The target is a CZB domain-containing protein from Neisseriales.

Target sequence: MAKQTERTSRATSLRGFCEVAKVDHLLFKLRVYRVLFGLSKESADDFADHTACRLGKWYYEGEGQHYHDLPGYEQMNTPHLMLHQAVQDSLRLSQQGKRREALAAVRNMEKAGHAVLASLEKMAQAGELAATGK

Starting antibody Fv, with each chain numbered sequentially: VH: QVQLVQSGAEVKKPGASVKVSCKASGYNFTLYFTHWVRQAPGQRPEWMGWINPKSGLTKYSQKFQDRVNLTRDTSASTVFMELINLRFEDTAIYYCIRDDDDNPWGQGTLVTVSS VL: EIVLTQSPLSLPVTLGQPASISCRSSQDLYFYDDYYALNWFQQRPGQSPRRLIYKASNRVSGVPDRFSGSGSGTDFTLRISRVEAEDIGVYYCMQDLQSPYTFGQGTRLEIK

This is the structural model for those sequences.
């Protein structure tokens, strides 16, 4: 009873973070695209800490570490790092007028972002499955 | 340039312990998990565990869980692998590995356990 | 834990000819979409292993295009379209779907 209630509470919290992270990722991508299309004056330096840090803090230092045994946890590490790198690359290459290379970095950003969210979803599903006893 | 440089070869007696260092350079050490793998002569590689150098969180293979300890010194960008209560079958080359798509390996550290 | 079984364990080949190595997993390595958590490593004599293929079919940057990976579920294949002298060594499959991460027995590629 107590263990089942605790598993349900953890599954709900993880699902909640997963859904927040999906929205954060969409808004983060929109910020990047606005800069690339000349609709924002932000630079690569404006992206370093504010949007990526929430998932990063959760994963590397925070509550995400409680889930390190779930499927998807380990798979999230590399694509999260690649996402940050791809954003920096896309913005810096665009600023240098290297449009073709900036578009390649944007494709890498999309792939890395998808992998992060798929890994989070696997974690959330695994947590929910454990809460049902299955 | 990304490099993982390990400490030198060691000769140990059964029952002793060994601590191998892995110094990282050319990248942000705290953003990548570091894995440890060993390979005994003529055998397949065997995963021992990983460490998150930012938080110190570790995960170990159950085979090694009671005998291995991974630590790090973030100011020195160095990971340490300690293996206690050494046995003859622990004779192997021990590798540290950065967890990413490039997956660079250290040069390896030969640990020989001999009486 | 997930067991990987390679075949053959020894593979003599003629230079310039194709080579094929199989890896069978005790469990489905599916993660999502078309992602299977199966890797191929090459270990040349006297060297540390290096990764050639990740996610079953993706070549690591800098790996020659004569190397390719395929497969799904529990059955995977590494193919070398034209074997060259520098391809001598031992090839391992490895799964990173779940810890403990595990390797196959290895396939020793030798030139006839």
């Amino acid at each position: 009873m107590a263990k089942q209630t605790e598993r349900t509470s953890r599954a709900t919290s993880l699902r909640g973070f997963c859904e927040v992270a999906k929205v954060d990722h969409l808004l983060f991508k929109l910020r990047v695209y606005r800069v690339l299309f000349g609709l924002s004056k932000e630079s690569a330096d404006d992206f370093a800490d504010h949007t990526a840090c929430r998932l990063g803090k959760w994963y590397y230092e925070g509550e995400g570490q409680h889930y390190h045994d779930l499927p998807g946890y380990e798979q999230m590490n590399t694509p999260h790092l690649m996402l940050h790198q791809a954003v920096q690359d896309s913005l810096r290459l665009s600023q240098q007028g290297k449009r073709r290379e900036a578009l390649a970095a944007v494709r890498n950003m999309e792939k890395a972002g998808h992998a992060v969210l798929a890994s989070l979803e696997k974690m959330a599903q695994a947590g929910e499955l454990a809460a049902t006893g299955k | 340039q990304v490099q993982l440089v390990q400490s030198g070869a060691e000769v140990k007696k059964p029952g002793a312990s060994v601590k191998v260092s892995c110094k990282a350079s050319g990248y942000n050490f705290t953003l990548y998990f570091t894995h440890w793998v060993r390979q005994a002569p003529g055998q397949r590689p065997e995963w021992m565990g990983w460490i998150n150098p930012k938080s110190g969180l570790t995960k170990y293979s159950q085979k090694f869980q009671d005998r291995v300890n991974l630590t790090r010194d973030t100011s020195a960008s160095t990971v340490f692998m300690e293996l206690i209560n050494l046995r003859f079958e622990d004779t192997a080359i021990y590798y540290c590995i950065r967890d990413d798509d490039d997956n660079p390996w250290g040069q390896g550290t030969l640990v020989t356990v001999s009486s | 834990e997930i067991v990987l079984t390679q075949s053959p364990l020894s593979l003599p080949v003629t230079l310039g000819q194709p080579a094929s190595i199989s890896c069978r997993s005790s469990q489905d390595l599916y993660f999502y979409d078309d992602y299977y958590a199966l890797n191929w490593f090459q270990q040349r004599p006297g060297q540390s292993p290096r990764r050639l293929i990740y996610k079953a079919s993706n070549r690591v940057s800098g790996v020659p295009d004569r190397f390719s990976g395929s497969g799904s579920g529990t059955d995977f294949t590494l193919r070398i379209s034209r074997v060259e002298a520098e391809d001598i060594g031992v090839y391992y499959c490895m799964q990173d779907l779940q810890s403990p991460y595990t390797f196959g027995q290895g396939t020793r590629l030798e030139i006839k």

All structures here are modeled, and every effect on binding is a prediction drawn from them, not a measurement.

## Mutant 1

Heavy Asp100Gly and light Tyr30Asn replace residues that only graze target Thr78 and Lys122, respectively. Predicted binding remains comparable, and the starting design stays the incumbent. Gly100 still grazes Thr78, while Asn30 makes no lasting contact. Neither original side chain seems to contribute much.

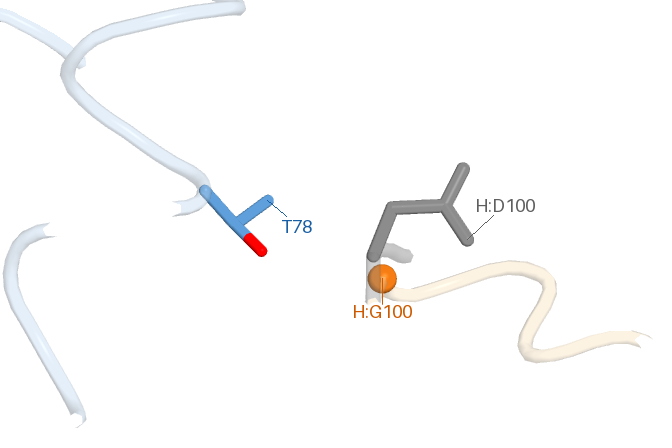
Heavy Asp100Gly near target Thr78, with the old side chain in gray, the new in orange and target residues in blue. Here and below, any dashes link polar atoms that lie close in one sampled model; the description keeps to bonds found in a majority of the models.

## Mutant 2

Heavy Asn52Gln lengthens a CDR-H2 amide that just brushes target Tyr60 and Gln65. This form is predicted to perform better and becomes the incumbent. Gln52 rests against Tyr60, and heavy Phe33 gains contact with target Glu74. The extra methylene probably improves packing enough to outweigh losses elsewhere, including heavy Ser55's hydrogen bond to Gln65.

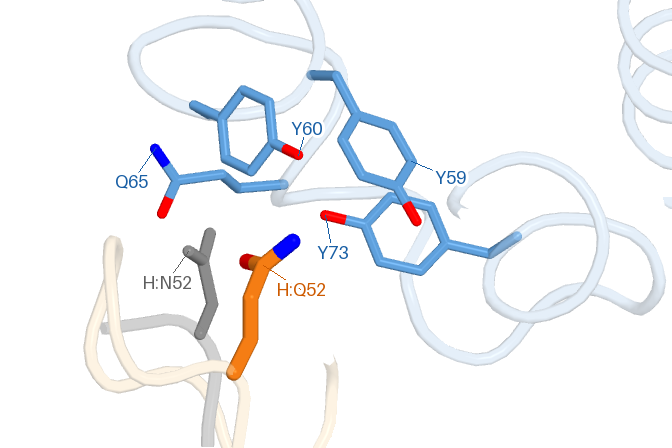
Heavy Asn52Gln with target Tyr59, Tyr60, Gln65 and Tyr73.

## Mutant 3

This mutant combines heavy Leu31Ile/Phe33Tyr/Asp100His with light Tyr32Phe. On the target, Leu31 touches His50, Asn77 and Leu81; Phe33 covers Tyr73, Glu74 and Asn77; Asp100 skims Thr78; and Tyr32 lies against His114, Ala115 and Ala118. The binder is expected to bind more loosely, so the incumbent stays.

Among the substituted residues, only heavy Tyr33 changes partners, hydrogen bonding to target Tyr59 and leaving Tyr73 and Glu74. Its hydroxyl may pull the ring out of a useful position, though this substitution is not tested alone.

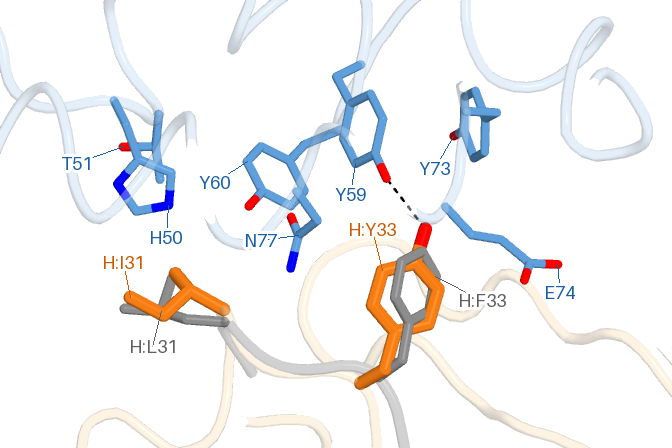
Heavy Leu31Ile/Phe33Tyr with target His50, Tyr59, Tyr73, Glu74 and Asn77.

## Mutant 4

Heavy Asp100His accompanies light Asp33Gln. Asp100 is marginal to target Thr78, whereas Asp33 touches and hydrogen bonds to target His114. The binder ends up binding worse in the model, and both substitutions are dropped. His100 only skims target Thr78 and Met82, and Gln33 loses the hydrogen bond. A short carboxylate plausibly suits the imidazole better than a longer amide, although His100 may share the blame.

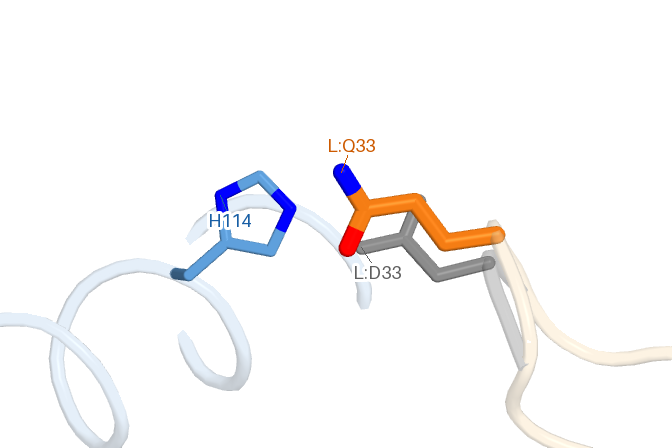
Light Asp33Gln with target His114.

## Mutant 5

Heavy Gln52Tyr puts an aromatic ring where glutamine meets target Tyr60. The result is a predicted looser binder than the incumbent, so Gln52 stays. Tyr52 keeps Tyr60 and also reaches target Asn77, so the contacts do not explain the decline. Perhaps asparagine is too short for this space and tyrosine too bulky.

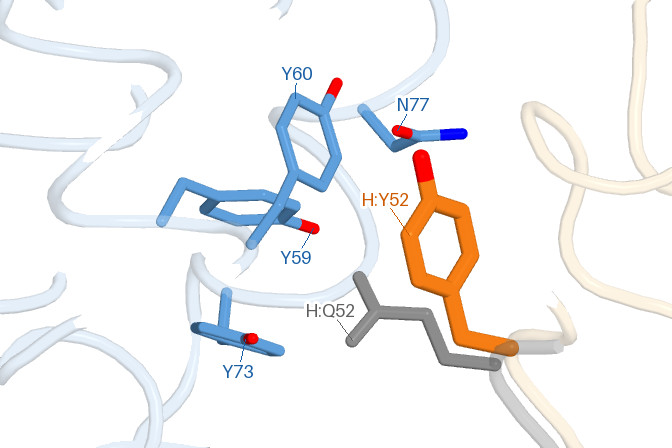
Heavy Gln52Tyr with target Tyr59, Tyr60, Tyr73 and Asn77.

## Mutant 6

Heavy Lys54Tyr/Ser55Asn changes neighbors in CDR-H2. Lys54 lies along target Thr51 and Tyr60, and Ser55 hardly reaches target Tyr60 and Gln65. The pair is predicted to favor complex formation, and this mutant becomes the incumbent.

Tyr54 keeps the lysine's partners and adds packing and a hydrogen bond with target Glu61. Asn55 hydrogen bonds to the Tyr60 backbone and meets Gln65, while heavy Gln52 gains a hydrogen bond to target Tyr73. This fuller polar network likely explains the gain, which cannot be divided between the substitutions.

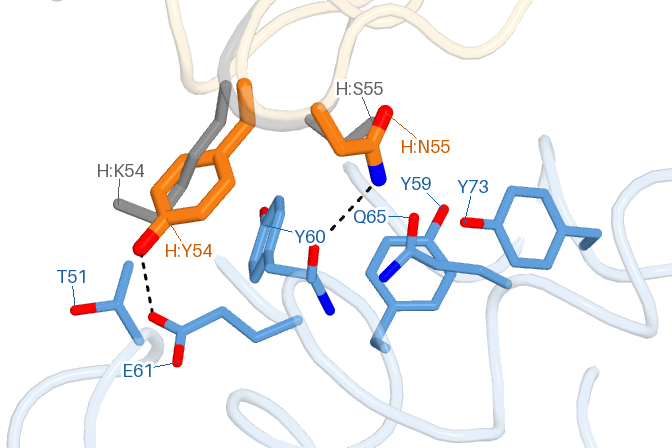
Heavy Lys54Tyr/Ser55Asn with target Thr51, Tyr60, Glu61, Gln65 and Tyr73.

## Mutant 7

Heavy Leu31Asn/Tyr54Arg/Leu57Ile is combined with light Tyr32Phe. On the target, Leu31 meets His50, Asn77 and Leu81; Tyr54 engages Thr51, Tyr60 and Glu61; Leu57 touches Gln65 and His68; and Tyr32 covers Ala115 and Ala118. Modeled binding remains comparable, and the incumbent is kept.

Asn31 hydrogen bonds to His50, while Arg54 retains Thr51 and Tyr60 but loses Glu61. Ile57 and Phe32 preserve their predecessors' contacts, with Phe32 also touching target His114. Gains and losses may cancel.

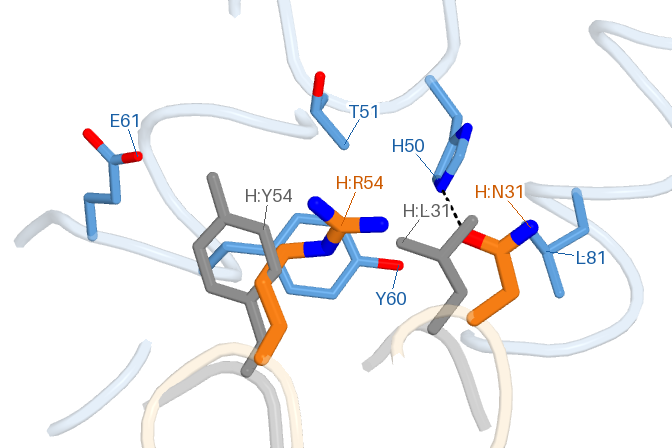
Heavy Leu31Asn/Tyr54Arg with target His50, Thr51, Tyr60, Glu61 and Leu81.

## Mutant 8

The substitutions are heavy Phe29Ile/Leu31Ser/Phe33Leu/Asp101Glu. Phe29 has no stable contact with the target. Leu31 touches its His50, Asn77 and Leu81, Phe33 spans Tyr59, Tyr73, Glu74 and Asn77, and Asp101 grazes Met82. This form is computed to outperform the incumbent and replaces it.

Ile29 stays off the target. Ser31 keeps Leu81 and a backbone hydrogen bond to Asn77, and Leu33 keeps Glu74 and Asn77. The longer Glu101 settles against Met82, and heavy Asp99 regains a backbone hydrogen bond to target Thr78. Smaller CDR-H1 side chains may let CDR-H3 sit closer, but no single substitution can be credited.

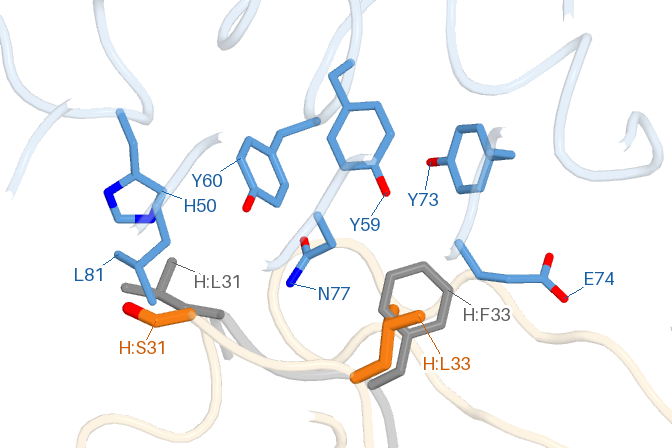
Heavy Leu31Ser/Phe33Leu with target His50, Tyr59, Tyr73, Glu74, Asn77 and Leu81.

## Mutant 9

Light Tyr101Arg replaces a CDR-L3 residue that leans on target Glu74 and hydrogen bonds to it. The binder is expected to bind about as before, and the incumbent stays. Despite its complementary charge, Arg101 makes no steady target contact, and heavy Lys59 loses its salt bridge with Glu74. The contacts do not explain why these losses cost so little.

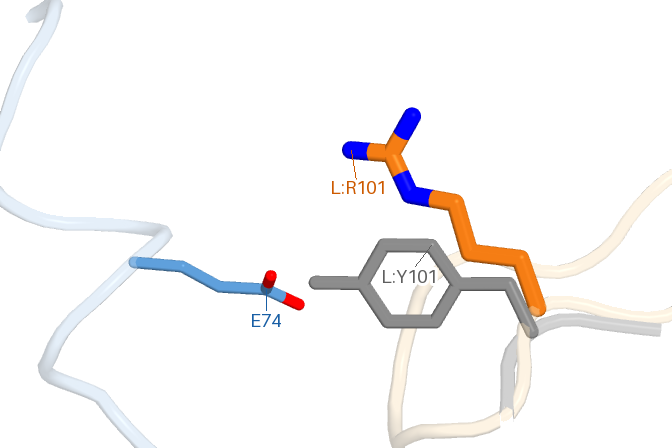
Light Tyr101Arg with target Glu74.

## Mutant 10

Heavy Leu33Gln/Tyr54Val joins light Tyr30Trp/Tyr101Gly. On the target, Leu33 touches Glu74 and Asn77, Tyr54 spans Thr51, Tyr60 and Glu61, Tyr30 brushes Lys122, and Tyr101 bonds to Glu74. Predicted binding ends up far worse, and the mutant is discarded.

Gln33 trades its packing for a hydrogen bond to target Tyr59, echoing heavy Tyr33 earlier. Val54 retains only Tyr60, Gly101 leaves the target, and Trp30 remains peripheral. Since light Tyr101 could be replaced alone, the heavy substitutions are likelier causes, though glycine could also loosen CDR-L3.

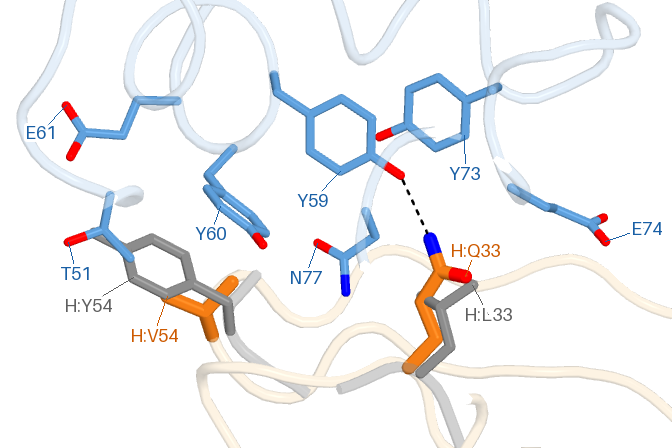
Heavy Leu33Gln/Tyr54Val with target Thr51, Tyr59, Tyr60, Glu61, Glu74 and Asn77.

## Mutant 11

Heavy Tyr54Ile and light Tyr32Arg each remove a ring, the first from target Thr51, Tyr60 and Glu61, the second from target His114, Ala115 and Ala118. The resulting binder is modeled as looser than the incumbent, which is retained. Ile54 touches only Tyr60, and Arg32 loses His114. The branched isoleucine probably lacks reach, and a charged arginine may be a poor cover for the alanines.

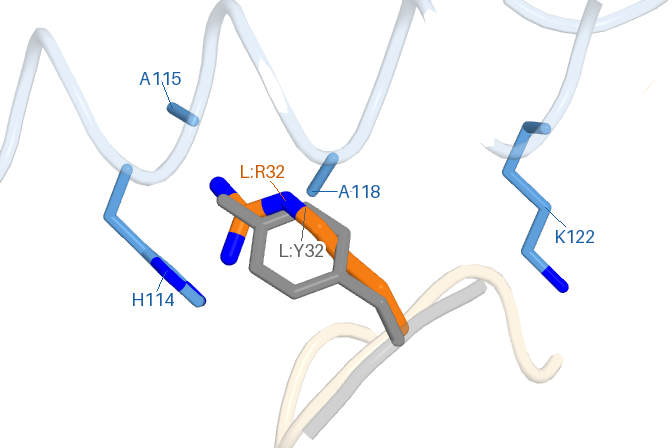
Light Tyr32Arg with target His114, Ala115, Ala118 and Lys122.

## Mutant 12

Heavy Leu57Tyr enlarges a residue nestled among target Gln65, His68 and Tyr73. It is predicted to disfavor complex formation strongly and is not kept. Tyr57 hydrogen bonds to Gln65 but leaves His68 and Tyr73. Heavy Gln52 also loses its packing with Tyr73, and contacts with target Glu74 and Met82 erode. With isoleucine tolerated in mutant 7, the ring seems too large for this niche.

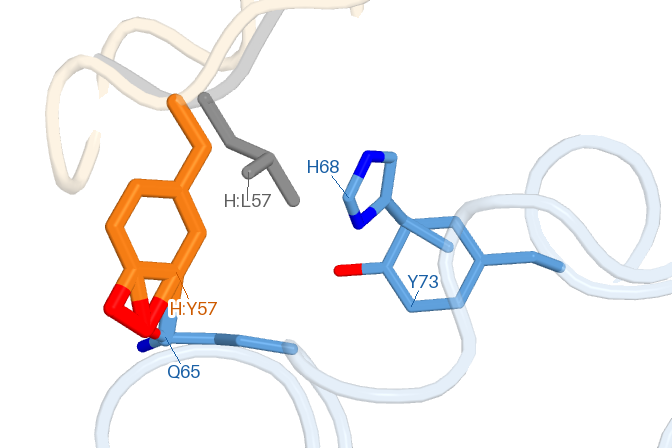
Heavy Leu57Tyr with target Gln65, His68 and Tyr73.

## Mutant 13

Heavy Tyr32Leu comes with light Phe31Leu/Tyr32Leu/Leu97Gly. Heavy Tyr32 touches target Leu81, and light Tyr32 covers target His114, Ala115 and Ala118. Phe31 meets target Gly72, Gln75 and Lys122, with a backbone hydrogen bond to the lysine, while Leu97's backbone bonds to Gln75. Computed binding deteriorates, so the incumbent stays.

Heavy Leu32 adds target Thr78, but light Leu31 and Gly97 lose their hydrogen bonds and nearly detach. Light Leu32 shifts toward target Glu121 and Lys122, keeping Ala118. The broad CDR-L1 rings may be what holds this side in place.

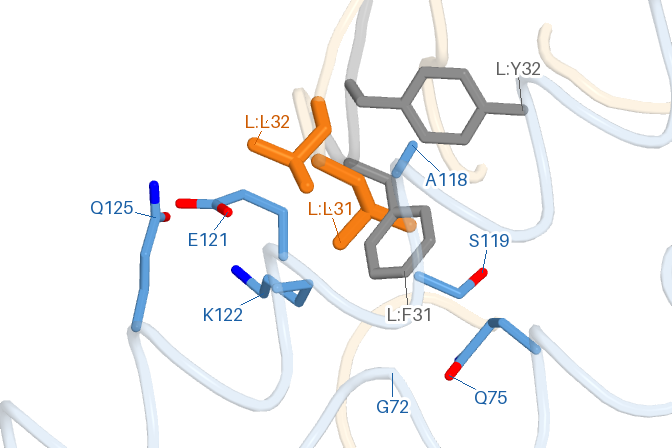
Light Phe31Leu/Tyr32Leu with target Gly72, Gln75, Ala118, Glu121 and Lys122.

## Mutant 14

Heavy Tyr54Gln and light Phe31His put more polar residues at two sites: Tyr54 engages target Thr51, Tyr60 and Glu61, and Phe31 engages target Gly72, Gln75 and Lys122. This form is predicted to perform far worse than the incumbent and is dropped. The model cannot place it reliably on the target, so its contacts are unknown. Weakening both chains' aromatic contacts at once is a possible cause.

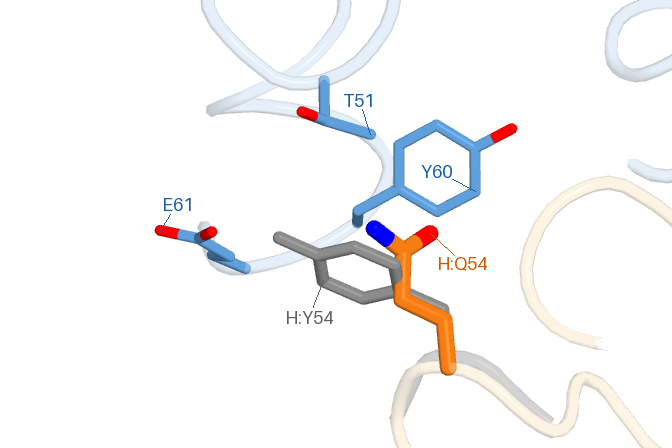
Heavy Tyr54Gln, laid onto the incumbent's pose, with target Thr51, Tyr60 and Glu61.

## What the target wants

The best design is mutant 8, carrying heavy Phe29Ile/Leu31Ser/Phe33Leu/Asn52Gln/Lys54Tyr/Ser55Asn/Asp101Glu and the original light chain. Its interface is modeled with confidence, and it is predicted to bind far better than the start.

Final sequence: VH: QVQLVQSGAEVKKPGASVKVSCKASGYNITSYLTHWVRQAPGQRPEWMGWIQPYNGLTKYSQKFQDRVNLTRDTSASTVFMELINLRFEDTAIYYCIRDDEDNPWGQGTLVTVSS VL: EIVLTQSPLSLPVTLGQPASISCRSSQDLYFYDDYYALNWFQQRPGQSPRRLIYKASNRVSGVPDRFSGSGSGTDFTLRISRVEAEDIGVYYCMQDLQSPYTFGQGTRLEIK

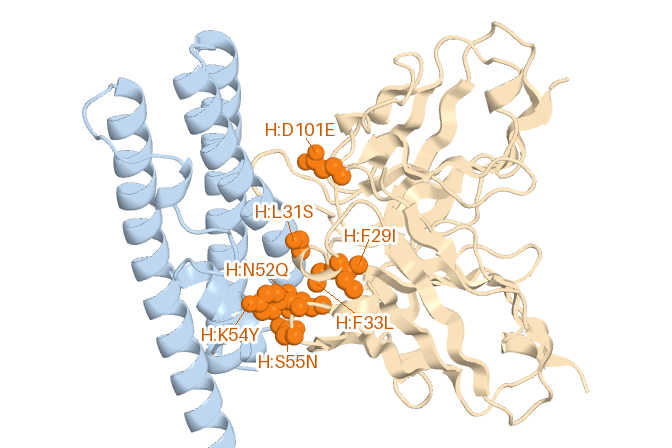
The whole final complex, with the target in pale blue, the binder in pale orange and side chains that differ from the start as orange spheres.

In heavy CDR-H2, the predictions favor Gln52 against target Tyr60 and Tyr73, a long side chain such as Tyr54 across Thr51, Tyr60 and Glu61, Asn55 bonding to Tyr60 and Gln65, and a compact aliphatic residue at 57. Along the target helix from Glu74 to Met82, they favor a small heavy residue 31, a nonpolar 33 and Glu101, although these come as a set.

On the light chain, they favor keeping Phe31 near target Gln75 and Lys122, an aromatic 32 over Ala115 and Ala118, Asp33 beside His114, and the CDR-L3 backbone bonds to Gln75. Heavy 100 and light 30 and 101 appear more forgiving.

The clearest predicted penalties come from tyrosine at heavy 52 or 57. Evidence from combined substitutions also argues against short branched residues at heavy 54, polar groups at heavy 33 and loss of the light Phe31 and Tyr32 rings. A new hydrogen bond seems a poor trade when it costs existing packing.